The target is a lipocalin-like domain-containing protein from Bacteroidota.

Target sequence: MKTLLAGFAVAIAALACTNGSAEQSTTTPALVGTWQLQRGTLIEKGDTTVTDYTKKVSFIKIINDTHFAFMQHDLNKGADSTAVFVAGGGRYELNGNQYTEHLEYCNDRQWEGHDFTFTITLKGDTLVQQGVEKIEKAGIDRLNIEQYVRVKP

Starting minibinder sequence: MRRRRRRTIPVYVLLAIDDDGNLLLLAVISANITEEELEEHVEELRREAREEYGTDDVEIDVTEFEVSA

Folding the sequences together gives this model.
């Protein structure tokens, strides 16, 4: 199994040394920022569900040096039976491409107190987060694949 | 101990990502395959990216998960 990330490190070293005193942003944690969810793919008991988060809702995830937080709302100001408000957050750890969320806060209280580890792929302004979410007591057992784009300042 | 284990199957998630970081294609396949069969799926995804998006410049990321059947 090959992930081609090793090639990037070699290329960066060669070029960065030429422009490299340019310390320009190479020390900024790439994961830190505000991310807008575009598409979610859920795989649960053989069923695949794709949700387009660019329509009728807005979902962001904010990641700082220690914590993540997400929130989602419908774009109709909660005015009808399709109203949606979702929020949660907690601490996270990042070890290579393994991103672990400690979900301490959630509007759906059954999710609170659970840890979820995701594999992340971060390239430019795109973040893909994928991992199994499992809460046996709540009957949750699914693979969740989420595609985000960075929200510019 | 265990009441009853759910059956799980291994799957690969294949992501085709272009040079700008856009996720072009996503595929989920059985991981009960050979390395050669996996490479065939990877190359098929590259062909699909060429056909749908007109690009040969994609990185295929492959990640394995255990999912409930």
């Amino acid at each position: 199994m090959k992930t081609l990330l090793a090639g990037f490190a070699v290329a960066i070293a060669a070029l960065a040394c030429t422009n490299g005193s340019a310390e320009q942003s190479t020390t900024t944690p790439a994961l830190v920022g505000t991310w807008q969810l575009q598409r979610g793919t859920l795989i649960e008991k053989g069923d695949t569900t794709v949700t387009d988060y660019t329509k009728k809702v807005s979902f962001i995830k904010i990641i700082n040096d220690t914590h993540f937080a997400f929130m989602q709302h419908d774009l109709n100001k909660g005015a009808d039976s399709t109203a949606v408000f979702v929020a949660g957050g907690g601490r996270y750890e990042l070890n290579g491409n393994q991103y672990t969320e400690h979900l301490e806060y959630c509007n759906d209280r059954q999710w609170e107190g659970h840890d979820f580890t995701f594999t992340i792929t971060l390239k430019g302004d795109t973040l893909v987060q994928q991992g199994v979410e499992k809460i046996e007591k709540a009957g949750i057992d699914r693979l969740n694949i989420e595609q985000y784009v960075r929200v510019k300042p | 101990m265990r009441r009853r284990r759910r059956r799980t199957i291994p799957v690969y998630v294949l992501l085709a990502i272009d040079d700008d970081g856009n996720l072009l294609l996503l595929a989920v396949i059985s991981a009960n395959i050979t390395e050669e069969e996996l490479e065939e799926h990877v190359e098929e995804l590259r062909r699909e990216a060429r056909e749908e998006y007109g690009t040969d410049d994609v990185e295929i990321d492959v990640t394995e998960f255990e999912v409930s059947a």

All structures and binding effects described here were computed, and none has been tested by experiment.

## Round 1: V67F

We began with V67F, on the binder's third strand, and predicted affinity was far lower. The valine had rested against the target's L143. Phenylalanine kept that contact and also reached the target's I43 and V132, while the binder shifted position. More hydrophobic contact sounds attractive, but accommodating the ring may have spoiled the fit elsewhere. The starting design remained our reference, the best design so far.

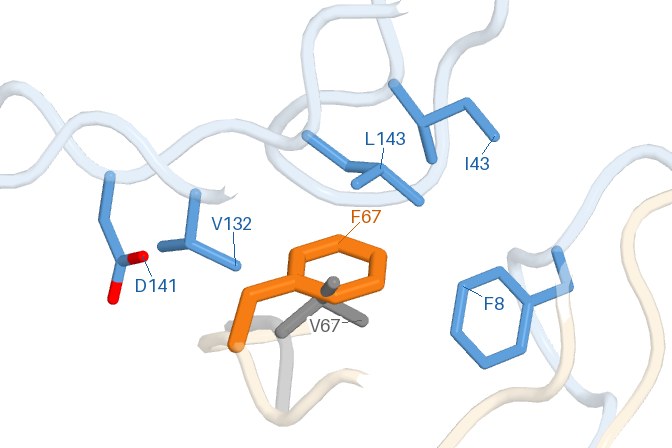
V67F near target F8, I43, V132, D141 and L143, with the old binder overlaid on the new pose, the old side chain gray, the new one orange and target residues blue. The close-ups each come from a single predicted structure, whose polar contacts are dashed; the discussion ignores those that don't recur across predictions.

## Round 2: A69D

A69D, at the binder's C-terminus, left predicted affinity essentially unchanged. Alanine had grazed the target's K45 and G46, and aspartate, in a shifted pose, grazed only K45. You might expect an acid to pair with that lysine, but no salt bridge appeared. The edit was not kept.

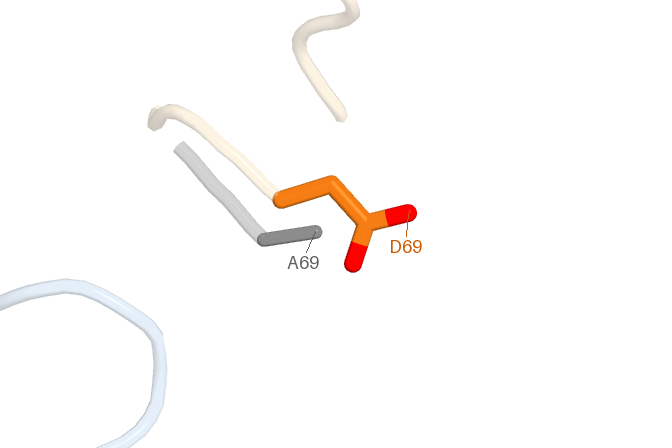
A69D, with no target residue close enough to be drawn.

## Round 3: L15W and F65Y

Together, L15W and F65Y were predicted to diminish binding severely. The binder's first-strand L15 had lain against the target's V128, and its third-strand F65 against the target's Q130, G131, V132 and L143. The variant could not be placed reliably, so its contacts were unknown. Tryptophan's bulk or tyrosine's hydroxyl could have disturbed a close fit, but we cannot separate them. Neither was retained.

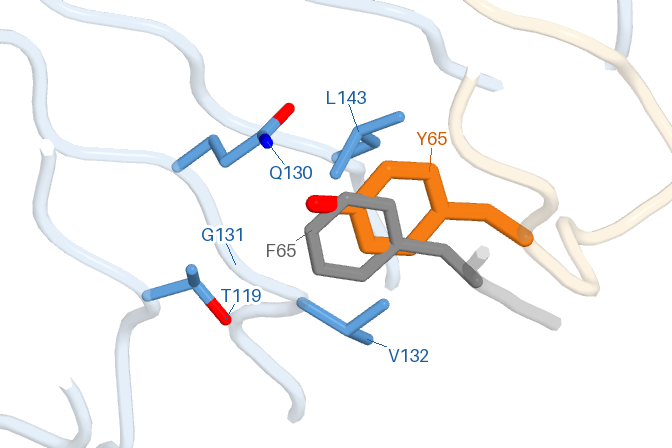
F65Y beside target T119, Q130, G131, V132 and L143.

## Round 4: F65I

With F65I alone, predicted affinity was much lower. Isoleucine still met the target's Q130 and L143, but lost G131 and V132, and the pose moved. Glycine has no side chain, so it leaves room for a flat ring to lie across a strand. A shorter, branched residue probably covered that patch poorly, even though it was hydrophobic. The reference kept F65.

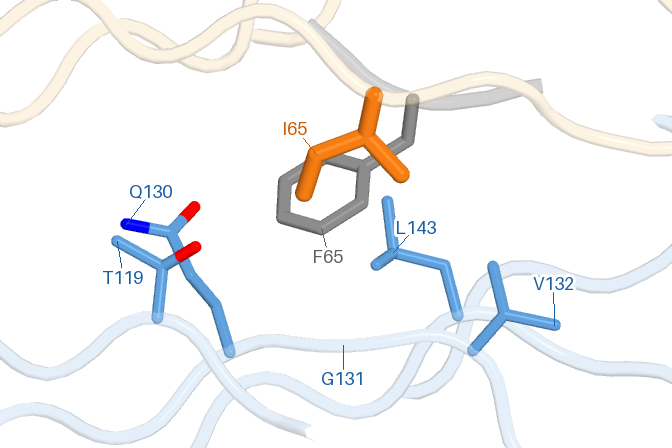
F65I with target T119, Q130, G131, V132 and L143.

## Round 5: R6L and T63P

Next came R6L and T63P, a pair predicted to diminish binding sharply. The binder's R6, in the N-terminal loop, had formed a salt bridge with the target's D141, despite lying near the target's positively charged K45. On the third strand, the binder's T63 had touched target T119 and hydrogen-bonded to target Q130.

No trustworthy pose emerged for the variant. Leucine cannot form a salt bridge, and proline lacks both threonine's hydroxyl and the backbone NH used in strand pairing. Either could have mattered, and both were dropped.

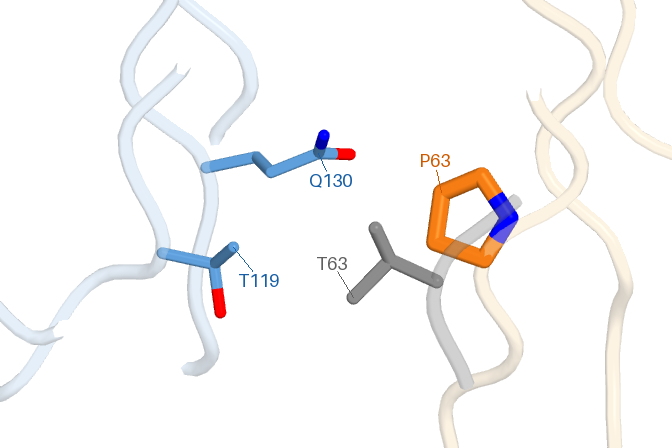
T63P next to target T119 and Q130.

## Round 6: V13M and L26Y

Predicted affinity was far lower with V13M and L26Y. From the binder's first and second strands, V13 and L26 had both pressed against the target's I145. After the edits, the binder's placement was uncertain. Enlarging two residues around the same isoleucine may have crowded it, though neither was tested alone. The reference stood.

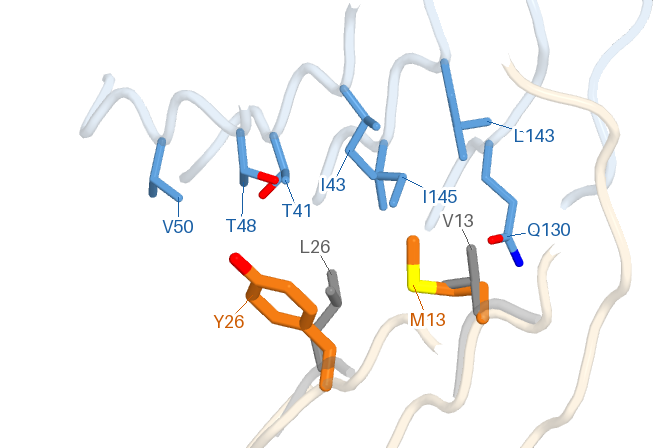
V13M and L26Y, overlaid on the earlier design's pose, near target T41, I43, Q130, L143 and I145.

## Round 7: D18S and E43R

The combination of D18S and E43R was predicted to boost binding. The binder's residue 18, on the first strand, made a backbone hydrogen bond to the target's K123 as either aspartate or serine. Its residue 43, in the helix, had no consistent target contact before or after.

The pose shifted and the binder became more positive, but these contacts did not explain the gain, and we cannot credit either edit individually. Both were carried forward in the new reference.

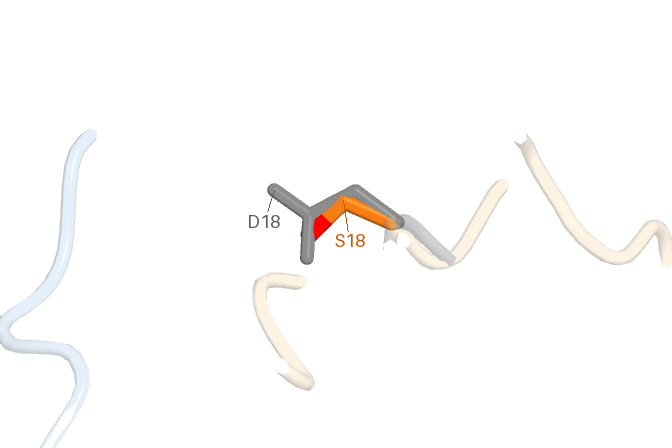
D18S, with the old binder overlaid on the new pose and no target residue near enough to show.

## Round 8: I17V

I17V, on the binder's first strand, gave lower predicted affinity. Like isoleucine, valine leaned on the target's K123, whose side chain offers a hydrocarbon stem beneath its charge. Elsewhere, the hydrogen bond from binder D61 to target T121 disappeared. The smaller residue may have filled this spot less well, and the reference retained isoleucine.

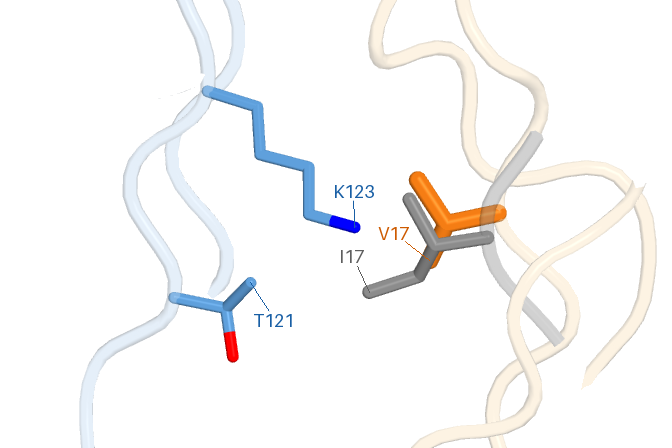
I17V alongside target T121 and K123.

## Round 9: G21A

For G21A, in the loop between the binder's first two strands, predicted affinity was about the same. The backbone hydrogen bond to the target's T126 survived, and the new methyl group met the target's K123. The pose also shifted, and binder V11 came against target L143. Notice that added contacts brought no evident benefit. The edit was not carried forward.

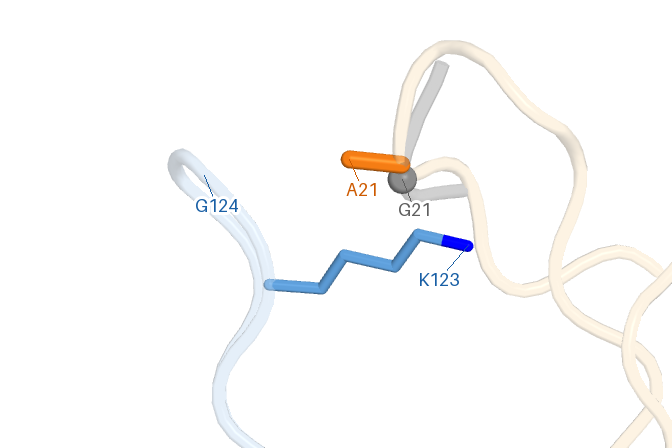
G21A near target K123 and G124.

## Round 10: I29F

On the binder's second strand, I29F was predicted to diminish binding. Neither side chain engaged the target consistently. The binder's R6 lost its proximity to the target's K45, but separating like charges should hardly hurt, so the contacts left this result unexplained. The reference was unchanged.

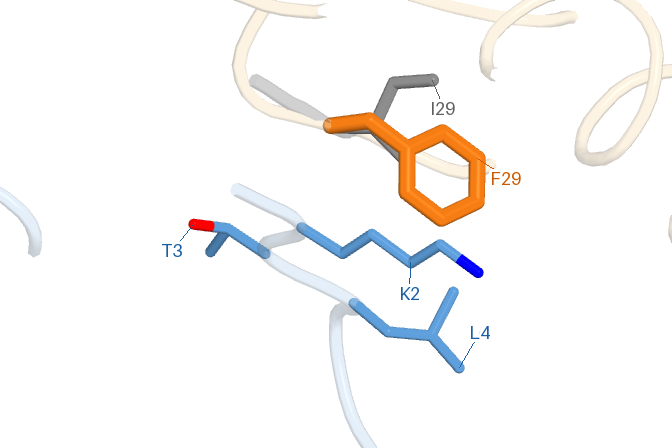
I29F near target K2, T3 and L4, with the old binder overlaid on the new pose.

## Round 11: L15A

L15A made predicted affinity dramatically lower. Leucine had packed against the target's V128, whereas alanine had no lasting contact with the target. The binder moved, and its R6 again left the vicinity of target K45. This edit isolated position 15, and it suggested that a methyl group was too short to maintain an important hydrophobic contact. Leucine stayed.

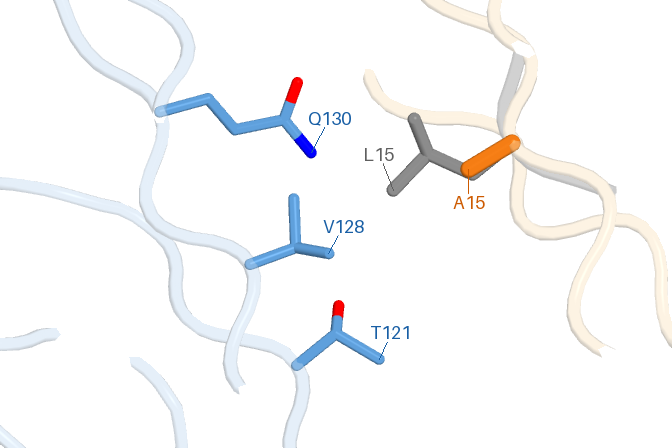
L15A facing target T121, V128 and Q130.

## Round 12: S30P and T63N

When S30P was combined with T63N, predicted affinity was lower. The binder's second-strand S30 had only brushed the target's L5, and proline made no regular contact. In the reference, binder T63 touched target T119 and Q130 and hydrogen-bonded to the latter. Asparagine kept only the packing against Q130.

So one polar side chain did not reproduce another's hydrogen bond. That loss may have contributed, but proline could also have distorted the second strand. Neither edit was kept.

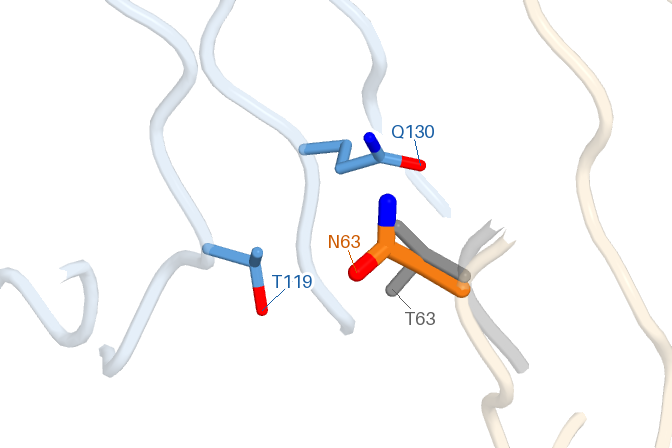
T63N beside target T119 and Q130.

## Round 13: E66S

E66S, on the binder's third strand, made no appreciable difference to predicted affinity. The pose shifted, but glutamate and serine both merely skimmed the target's V132. Side chains alternate along a strand, so this one probably pointed away from the face used by binder F65 and V67. The reference held.

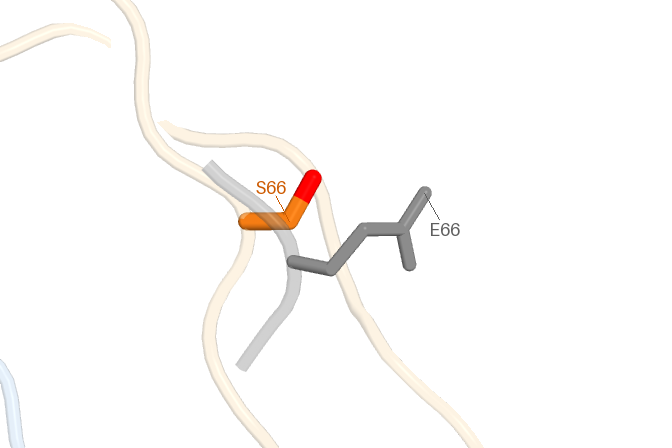
E66S, with no target residue within drawing distance.

## Round 14: N22K and A69S

Predicted affinity stayed about level with N22K and A69S, both in binder loops. N22 had lightly touched the target's C17, T18, N19 and T126, and lysine grazed only T126. Serine at binder position 69, like alanine, brushed the target's K45 and G46. Although the pose moved, these glancing contacts seemed to count for little. The pair was not adopted.

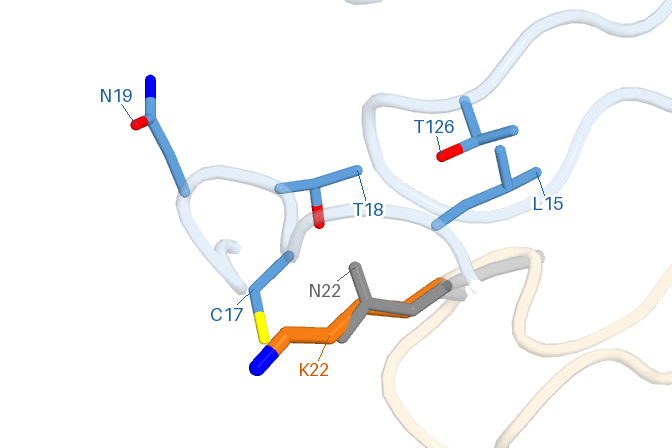
N22K near target L15, C17, T18, N19 and T126.

## Round 15: V28A

V28A, on the binder's second strand, was predicted to diminish binding. Valine had nestled against the target's F8 and I43, while alanine scarcely reached I43. The hydrogen bond between binder D61 and target T121 was lost too. Trimming the side chain likely left a hydrophobic patch poorly covered, and the reference kept its valine.

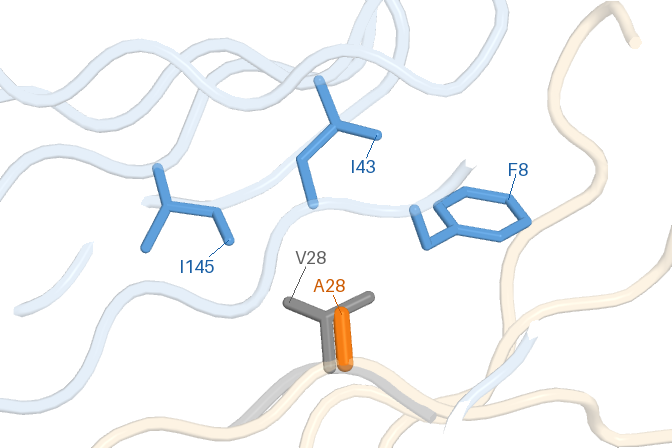
V28A with target F8, I43 and I145.

## Round 16: I17F

With I17F, predicted affinity was higher. On the binder's first strand, isoleucine had contacted the target's K123, and phenylalanine spread across the target's T121, K123 and V128. The ring plausibly covered their nonpolar surfaces better, consistent with the smaller valine having fared worse.

The pose shifted, separating binder R6 from target K45 and breaking the hydrogen bond from binder D61 to target T121. That bond was evidently dispensable in this pose, so its loss need not have caused the earlier declines. I17F joined the reference.

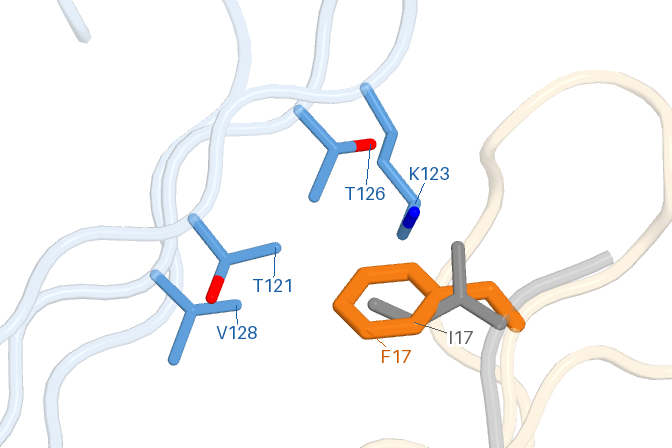
I17F among target T121, K123, T126 and V128.

## What this target wants from a binder

The best design carried I17F, D18S and E43R. Its predicted affinity was far higher than that of the starting design, and its interface was modelled with confidence.

Final sequence: MRRRRRRTIPVYVLLAFSDDGNLLLLAVISANITEEELEEHVRELRREAREEYGTDDVEIDVTEFEVSA

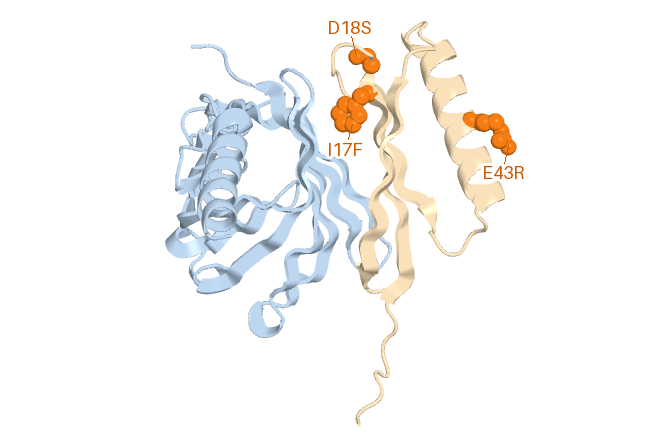
The final complex, with the target pale blue, the binder pale orange and the side chains that differ from the start as orange spheres.

The predictions favored a binder sheet laying well-fitted hydrophobic side chains across the target's strands. They preferred phenylalanine at binder position 17, over target T121, K123 and V128, and at binder position 65, over target Q130, G131, V132 and L143. Aliphatic residues suited the rest: binder L15 on target V128, binder V28 on target I43, and binder V67 on target L143. Binder V13 and L26 shared the target's I145, although they were only tested together.

The final model also placed binder L23 against target Q147 and paired binder E59 with target K123 in a salt bridge. Hydrogen bonds linked binder T63 to target Q130, binder S68 to target D141, and the backbone at binder G21 to target T126. No round isolated the value of these contacts.

The predictions argued against shrinking binder residues 15, 17, 28 or 65, against phenylalanine at 29 or 67, and against enlarging 13 and 26 together. They also disfavored both variants with a new proline in a strand, though each carried a second edit. The substitutions tried at binder positions 21, 22, 66 and 69 made little difference. Above all, the predictions favored matching each side chain's size and shape to the patch of target it faced.